Mutating a minibinder against a Desulfovibrionaceae rubrerythrin domain

The binder covers a mostly helical surface of the target, a rubrerythrin diiron-binding domain-containing protein from Desulfovibrionaceae. This surface joins the target's arginine-rich C-terminal stretch to the start of a helix from earlier in the chain, with hydrophobic side chains lying between the charged ones. The binder is a helical miniprotein of 66 residues.

Target sequence: MAEFFSAADVVGAAVEMERRGQALYARLASEASDPTVKRFFESLAAEERRHEELFTAMAGRVGKAELPAWSSMEEYSDYLDALLDSHALFSPGFADALAARSGELEGAVRGAMQLEKDSMIFFQEMLHLIAGSEHSFILECIEEERRHLRQLSALIRK

Starting binder: RNRGGLTPRELADDLLDELADEYHDLKDDPDADPAEVKEALDALLIFPSQPPDENMRIAAAYWAAR

Modelled complex:
Amino acid sequence: MAEFFSAADVVGAAVEMERRGQALYARLASEASDPTVKRFFESLAAEERRHEELFTAMAGRVGKAELPAWSSMEEYSDYLDALLDSHALFSPGFADALAARSGELEGAVRGAMQLEKDSMIFFQEMLHLIAGSEHSFILECIEEERRHLRQLSALIRK
Amino acid sequence: RNRGGLTPRELADDLLDELADEYHDLKDDPDADPAEVKEALDALLIFPSQPPDENMRIAAAYWAAR
Repeated sequence: MAEFFSAADVVGAAVEMERRGQALYARLASEASDPTVKRFFESLAAEERRHEELFTAMAGRVGKAELPAWSSMEEYSDYLDALLDSHALFSPGFADALAARSGELEGAVRGAMQLEKDSMIFFQEMLHLIAGSEHSFILECIEEERRHLRQLSALIRK
Repeated sequence: RNRGGLTPRELADDLLDELADEYHDLKDDPDADPAEVKEALDALLIFPSQPPDENMRIAAAYWAAR
């Protein structure tokens, strides 16, 4: 069971999420044979790295600040655990399965769409947990994840 | 057409849609030249690979020329 004691713990989950996203996109780029596909995934990896840096700085600013009292209630705590456990980037084998499909653009794109959606959902929860002074940074990341989802969808939509 | 009232983000969204439409129309056409399909896919991959502010500038120029 994941347990969050402070705002920094919640933001730390976002940092790890972005770090894993960056690594996955870098892996997809390294395995792509088409230079244009490689560049596309490299651009996504670079944006995930920028988000990792943004959340790392945020973790330093929020520090040991307490989370809202309601967020420790069993029902919500169980929800957060389920949200993280079901996140594609934290699911065992997801990265390996997606990389194995790297020669099939549509499969890689569909998997990428899943991790973008999962991350966006977590960032939306952060707006309820983290101090309002940090919300503009979180909203920027949400907007960029929305843009990623739209760009990925354009590659496979009918 | 009514591009003068659109935001830079909306212009970029419209260009992405245009590039996607071109690619999927060619990809689904059994008579399409494979080289043309590849060019359309490349354009669709290259455009979003640019920084967001560059995408907006590219899209504004694209639609202004239309």

All structures and outcomes here are computed, with effects judged from predicted interfaces and never confirmed by experiment. Each variant is made from the current lead, meaning the best design so far, and compared with it. Mutations are always in the binder.

Variant 1. Lysine 38 to glycine, in the second helix, is predicted to be very damaging. Lys38 forms a salt bridge with the target's Asp34, and without it the binder cannot be placed reliably. Glycine removes the charge and also tends to loosen helices, so either effect could contribute. The starting design remains the current lead.

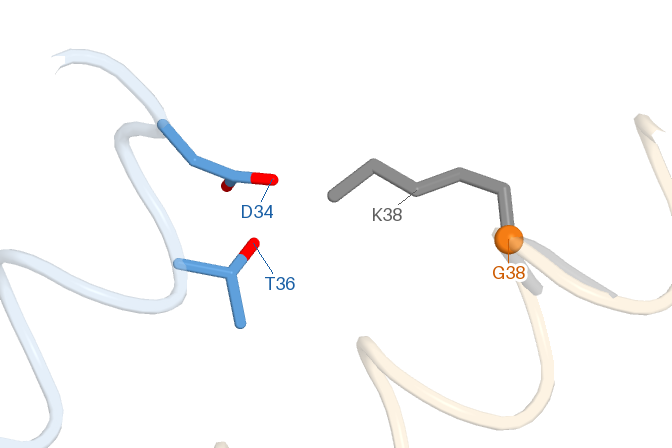
Lysine 38 to glycine near target Asp34 and Thr36, laid onto the earlier design's pose, with the old side chain gray, the new one orange and target residues blue. Only one of the repeated predictions is pictured each time, with dashes for its possible hydrogen bonds; the description keeps to bonds found in a majority of the models.

Variant 2. With arginine 9 to glutamine and aspartate 21 to glutamate, both in the first helix, predicted affinity is lower. Arg9 sits near the like charge of the target's Arg147, which Gln9 only grazes. Asp21 has a salt bridge to the target's Arg157, whereas Glu21 finds no consistent partner. The lost bridge is a plausible cause, but the mutations are not tested separately, and neither is kept.

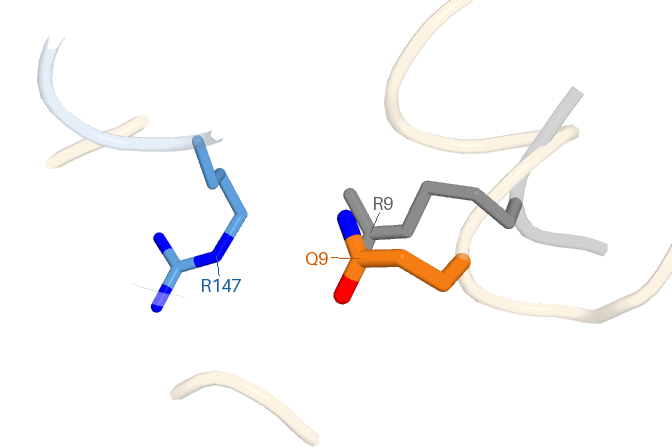
Arginine 9 to glutamine, shown with target Arg147.

Variant 3. Aspartate 42 to phenylalanine, in the second helix, gives a much poorer predicted binder. Asp42 lies close to the target's Asp34, seemingly an awkward pairing, but it also rests against and hydrogen bonds to the target's Thr36. Phe42 leaves the binding arrangement uncertain. A bulky ring unable to make that hydrogen bond probably suits this polar spot badly, and Asp42 stays.

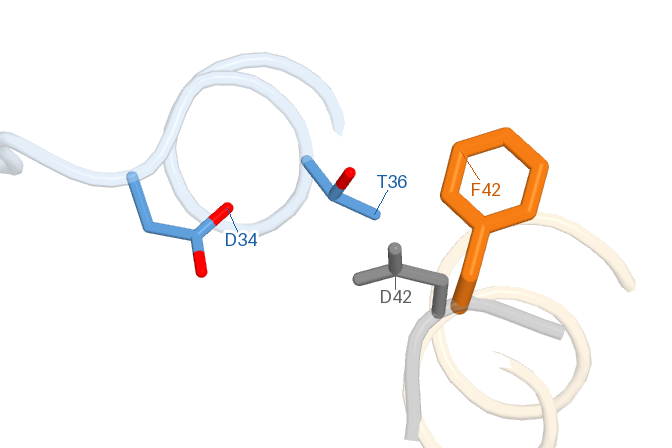
Aspartate 42 to phenylalanine, laid onto the earlier design's pose, with target Asp34 and Thr36.

Variant 4. Aspartate 13 to asparagine, in the first helix, is predicted to be tolerated, with essentially no change. Asp13 meets the target's Arg150 through packing, a backbone hydrogen bond and a salt bridge. Asn13 gives up the bridge but still packs and hydrogen bonds there, while the binder's Leu16 loses touch with Arg150. A neutral polar group seems sufficient, though it does not displace the current lead.

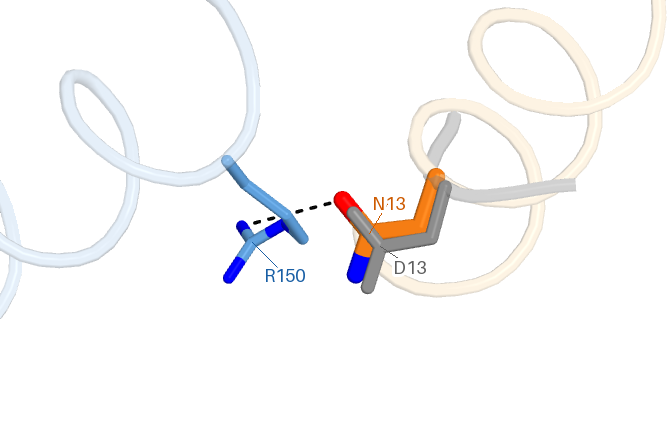
Aspartate 13 to asparagine, shown with target Arg150.

Variant 5. Aspartate 13 to leucine is expected to reduce affinity. Leu13 hardly reaches the target's Arg150 and can offer neither the salt bridge nor a side-chain hydrogen bond. Set beside the asparagine result, this suggests that polarity matters more here than a formal charge. The mutation is dropped.

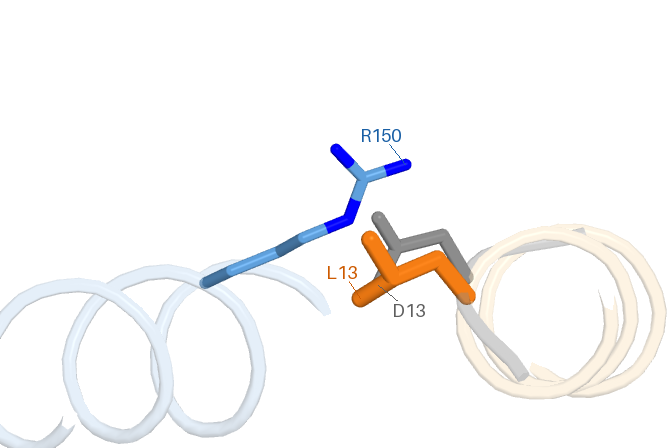
Aspartate 13 to leucine, shown with target Arg150.

Variant 6. On changing arginine 9 to tryptophan, the modelled interaction gets weaker. Trp9 replaces the like-charge pairing with packing against the target's Arg147, and the binder's Ser49 gains a hydrogen bond to the backbone of target Phe40. However, the binder's Asp42 loses its hold on target Thr36, and its Pro52 leaves Arg147. Those losses may outweigh the local gain, so Arg9 is retained.

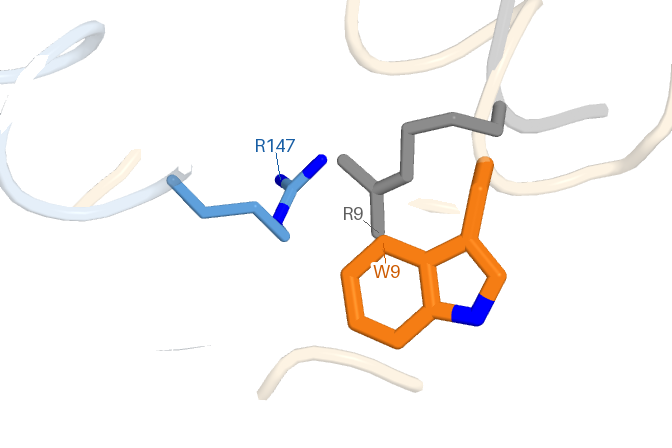
Arginine 9 to tryptophan, shown with target Arg147.

Variant 7. Alanine 20 to glutamine in the first helix, together with lysine 38 to arginine in the second, is expected to reduce affinity sharply. The contacts at stake are Ala20 against the target's Ala154 and the Lys38 bridge to the target's Asp34, and the variant yields no dependable complex. Glutamine may crowd a tight spot, or arginine may fit badly despite preserving the charge. The blame cannot be divided, and both are discarded.

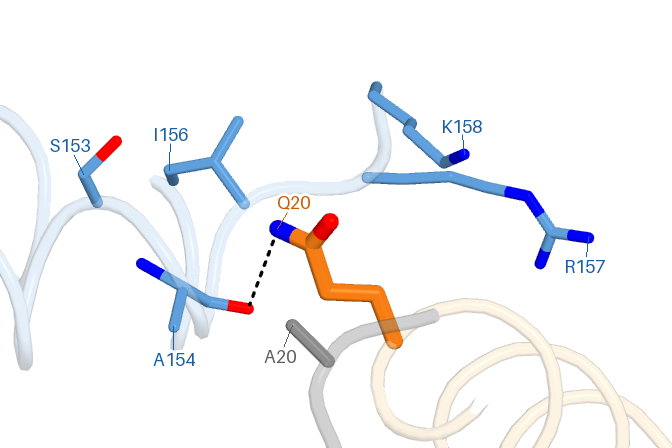
Alanine 20 to glutamine, shown with target Ser153, Ala154, Ile156, Arg157 and Lys158.

Variant 8. Predicted affinity is far lower with lysine 38 to leucine. The salt bridge to the target's Asp34 is again impossible, and the binder's position is again unresolved. Leucine is comfortable in helices, so glycine's flexibility is unlikely to be the whole explanation at this site. The lysine's own interaction looks important, and it stays.

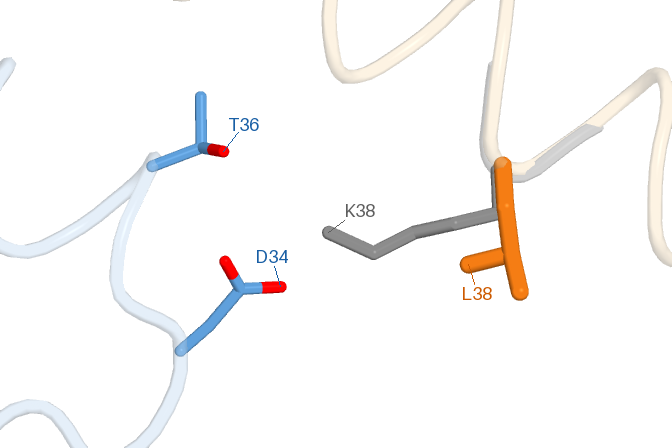
Lysine 38 to leucine, laid onto the earlier design's pose, with target Asp34 and Thr36.

Variant 9. Leucine 41 to tyrosine, in the second helix, is predicted to be severely damaging. Leu41 only brushes the target's Leu105 and Leu155, yet with Tyr41 no trustworthy pose emerges. Such light contacts do not explain the size of the loss, although the larger polar ring might disturb the interface or the binder's own core. The current lead is unchanged.

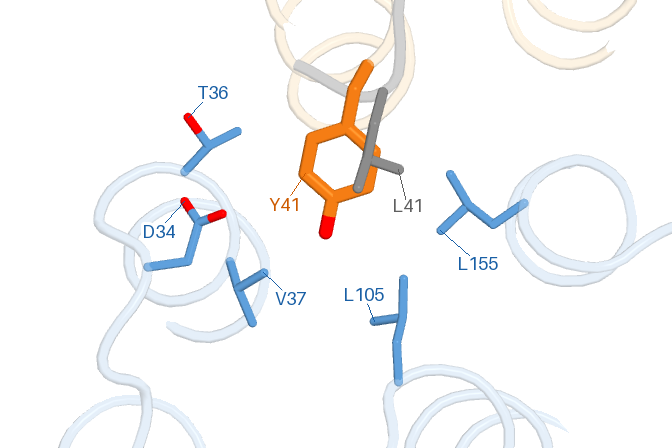
Leucine 41 to tyrosine, shown with target Asp34, Thr36, Val37, Leu105 and Leu155.

Variant 10. Histidine 24 to tryptophan, in the first helix, is expected to enhance affinity. His24 hydrogen bonds to the backbone of the target's Ala154 and Arg157 and lies against Ile156 and Arg157. Trp24 keeps that packing and the bond to Ala154, loses the bond to Arg157, and is accompanied by a new salt bridge from the binder's Asp28 to Arg157. The indole probably suits this site because it offers a broad nonpolar face while still donating a hydrogen bond. This variant becomes the current lead.

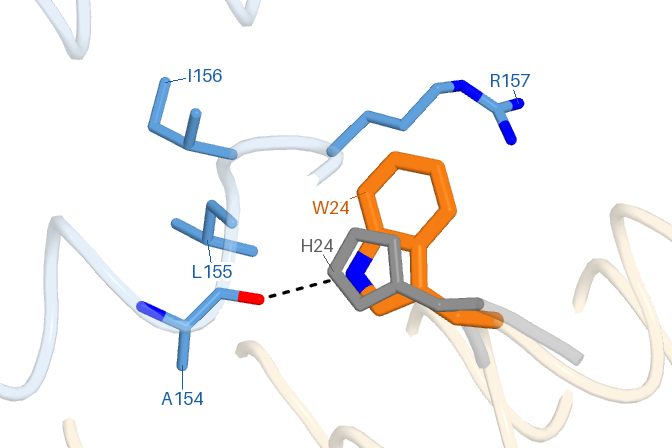
Histidine 24 to tryptophan, shown with target Ala154, Leu155, Ile156 and Arg157.

Variant 11. Aspartate 17 to asparagine, also in the first helix, makes a poorer predicted binder. In the current lead, Asp17 forms a salt bridge with the target's Arg150, while Asn17 makes only marginal contact. The side chains are nearly the same shape, so the missing charge is the likely cause. The swap that is tolerated at position 13 is therefore rejected one turn along the helix.

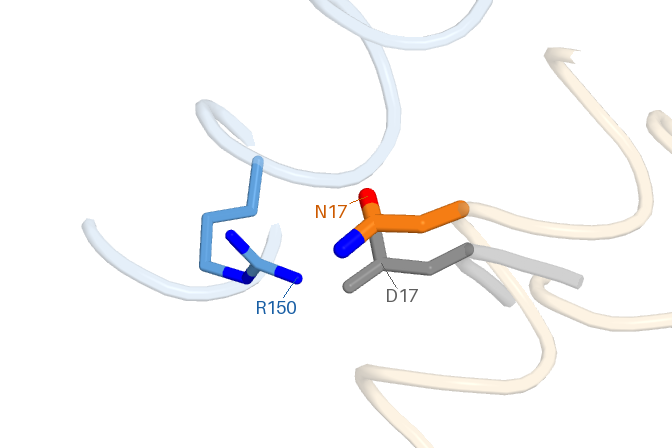
Aspartate 17 to asparagine, shown with target Arg150.

Variant 12. Predicted affinity is lower after mutating aspartate 28 to serine, late in the first helix. The short, neutral Ser28 scarcely meets the target's Arg157, so the salt bridge that appeared alongside Trp24 is gone. This suggests that the bridge contributes in its own right, and Asp28 is kept.

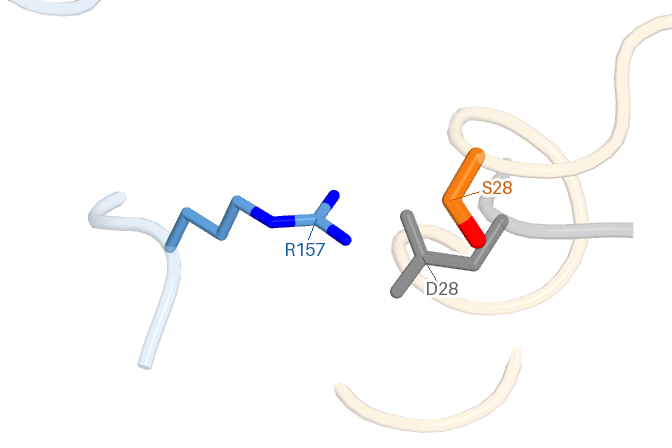
Aspartate 28 to serine, shown with target Arg157.

Variant 13. With proline 48 to tryptophan, at the end of the second helix, the modelled interaction gets much weaker. Pro48 nestles against the target's Phe40 and Gln151. Trp48 also reaches the target's Leu44, Leu152 and Leu155 and hydrogen bonds to the Gln151 backbone. Elsewhere, the binder's Leu45 picks up target Leu105, but its Leu16 leaves target Arg150 and its Ile46 leaves target Thr36. The large ring may gain its contacts by pushing the rest of the binder out of position, and it is not adopted.

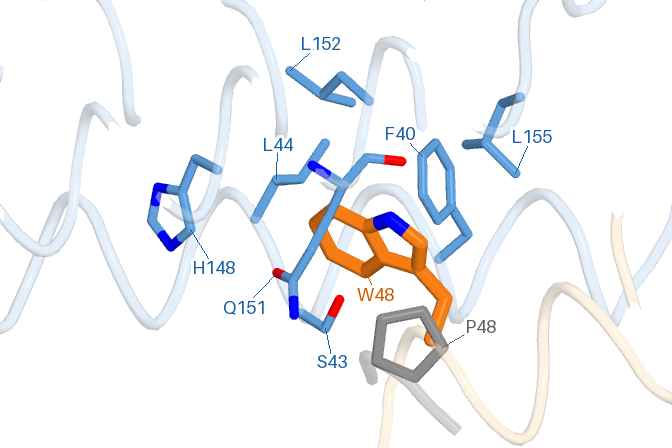
Proline 48 to tryptophan, shown with target Phe40, Ser43, Leu44, His148, Gln151, Leu152 and Leu155.

Variant 14. Aspartate 13 to glutamate in the first helix, plus asparagine 55 to glutamine in the third, is predicted to be advantageous. Glu13 preserves both the packing and the salt bridge with the target's Arg150. Gln55 just reaches the target's Gln151, where Asn55 has no lasting contact. Each side chain grows by a methylene, which may ease its approach, but the contacts change little and neither mutation can be credited alone. Both pass into the current lead.

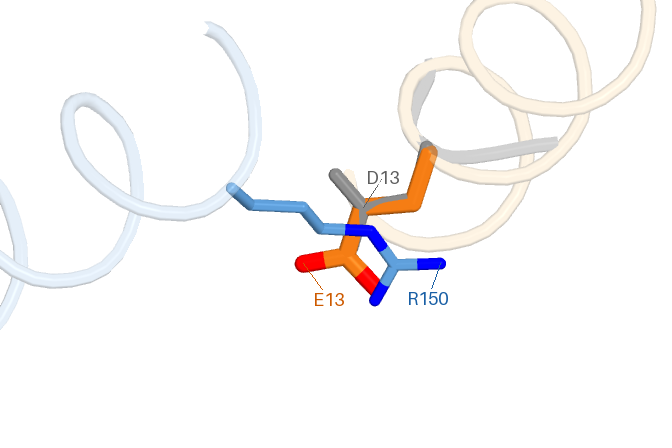
Aspartate 13 to glutamate, shown with target Arg150.

Variant 15. Isoleucine 46 to lysine, in the second helix, is expected to reduce affinity. Ile46 sits against the target's Thr36, a contact that Lys46 largely gives up. A flexible, charged chain probably covers the threonine less well than a branched hydrophobic one, and the target's nearby Arg39 may repel it. Ile46 remains.

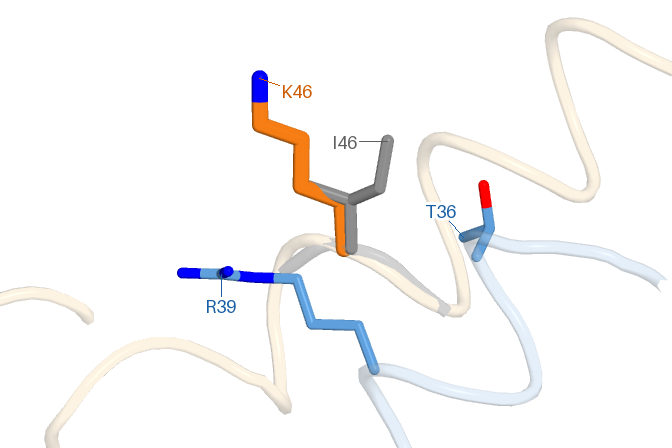
Isoleucine 46 to lysine, shown with target Thr36 and Arg39.

Variant 16. Combining tryptophan 24 to arginine with proline 48 to alanine gives a far poorer predicted binder. Trp24 by now lies against the target's Leu155, Ile156 and Arg157 and bonds to the Ala154 backbone, whereas Arg24 merely skims Ser153, Ala154 and Lys158. Ala48 keeps target Phe40 but loses Gln151. The binder's Leu16 and Ile46 also part from target Ala154 and Thr36 respectively, though its Leu41 gains target Leu105. Arginine seems ill suited to an already positive terminus, but either mutation could be responsible, and neither goes forward.

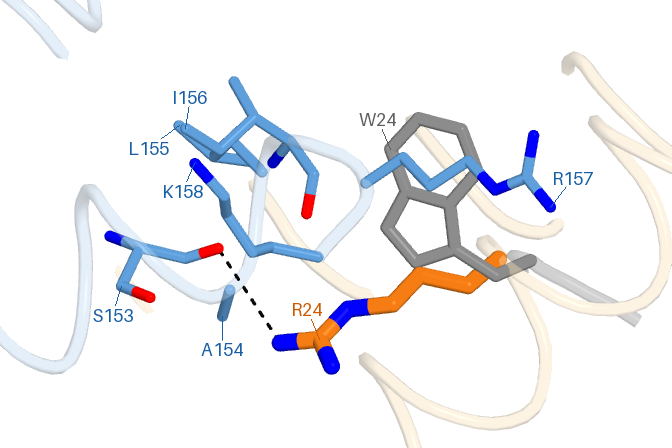
Tryptophan 24 to arginine, shown with target Ser153, Ala154, Leu155, Ile156, Arg157 and Lys158.

Variant 17. Proline 51 to aspartate, in the loop before the third helix, leaves predicted affinity about the same. Neither side chain makes persistent contact with the target, so the added charge presumably has nothing to pair with. The current lead keeps its proline.

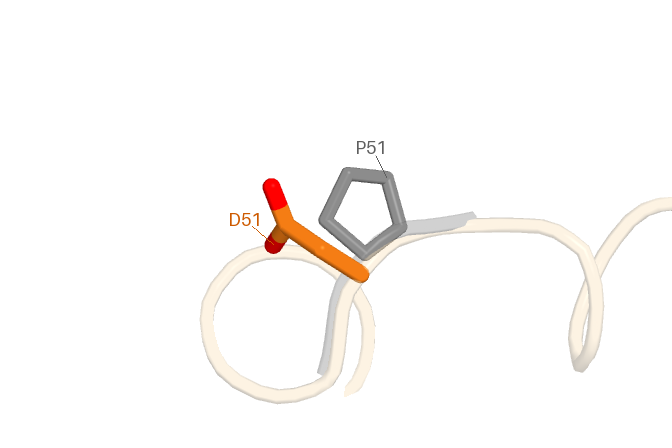
Proline 51 to aspartate, with no target residue close enough to be drawn.

Variant 18. Proline 48 to isoleucine is predicted to be tolerated, without a clear gain or loss. Ile48 retains the target's Phe40 and Gln151 and adds Leu155. The binder's Gln55 gains a hydrogen bond to target Gln151, while its Ile46 slips off target Thr36. The site apparently has room for a medium hydrophobic side chain, though not for tryptophan, and Pro48 stays in place.

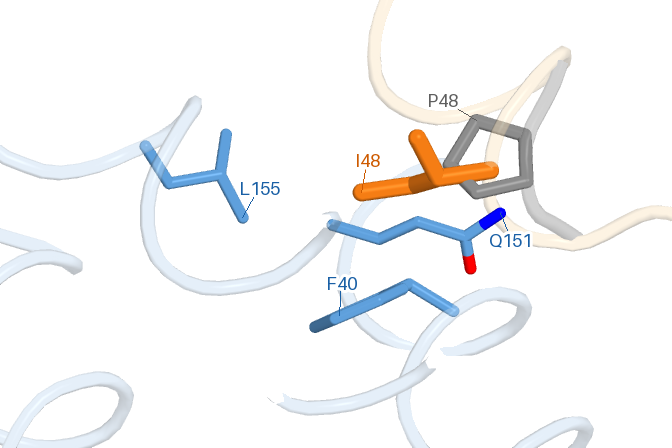
Proline 48 to isoleucine, shown with target Phe40, Gln151 and Leu155.

Variant 19. With proline 52 to glutamate, at the start of the third helix, the modelled interaction gets stronger. Pro52 simply leans on the target's Arg147, while Glu52 keeps that contact and adds a salt bridge. Unlike the aspartate at position 51, this acid has a positive partner within reach, which probably accounts for the gain. It joins the current lead.

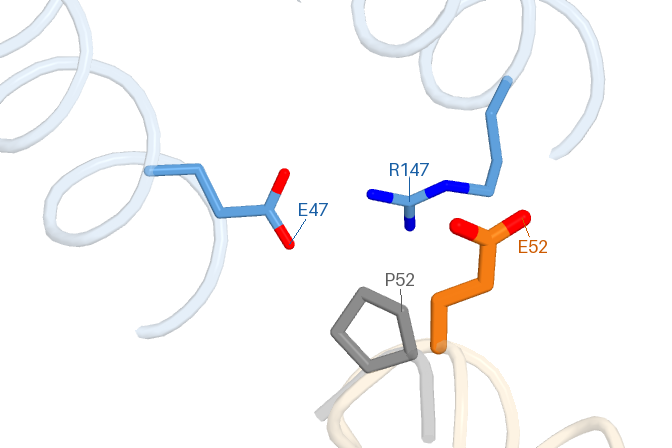
Proline 52 to glutamate, shown with target Glu47 and Arg147.

The best design overall is variant 19, which carries aspartate 13 to glutamate, histidine 24 to tryptophan, proline 52 to glutamate and asparagine 55 to glutamine. It is a much better predicted binder than the starting design, and its interface is modelled with confidence.

Final binder: RNRGGLTPRELAEDLLDELADEYWDLKDDPDADPAEVKEALDALLIFPSQPEDEQMRIAAAYWAAR

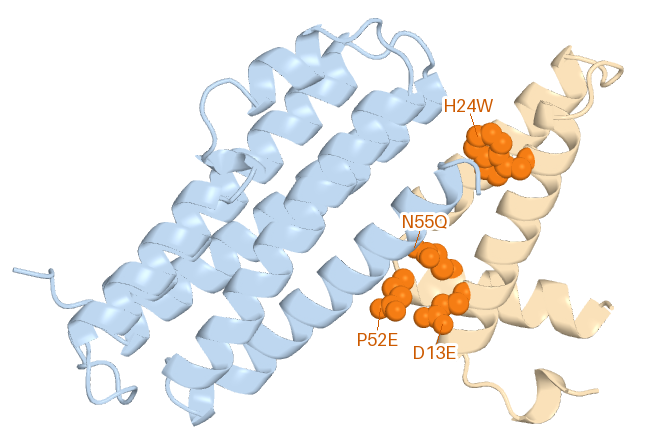
The whole final complex, with the target pale blue, the binder pale orange and the side chains that differ from the start as orange spheres.

For this target, the predictions favor acidic side chains facing its arginines: binder Asp17 at Arg150, Asp28 at Arg157 and Glu52 at Arg147. Position 13 does best with a polar or acidic residue, and its glutamate lies against Arg150 in the final model without a retained salt bridge. At position 24 they favor tryptophan, covering the target's Leu155 to Arg157 and bonding to the Ala154 backbone. Across the interface, they favor Lys38 opposite target Asp34, with Asp42 and Ile46 against target Thr36.

Between these anchors, the models keep small or medium nonpolar residues. The binder's Leu16, Ala20, Leu44 and Leu45 cover the target's Ala154, Leu155, Phe40 and their neighbours, although none of these binder residues is mutated alone, and position 48 accepts proline or isoleucine. The predictions argue against the large aromatics tried at positions 9, 41, 42 and 48, lysine at 46, leucine at 13, and removing the charge at 17, 28 or 38. Even the like-charge pairings of Arg9 and Asp42 fare better than the replacements tried, so the predictions favor mutations that improve a local contact while leaving the surrounding ones intact.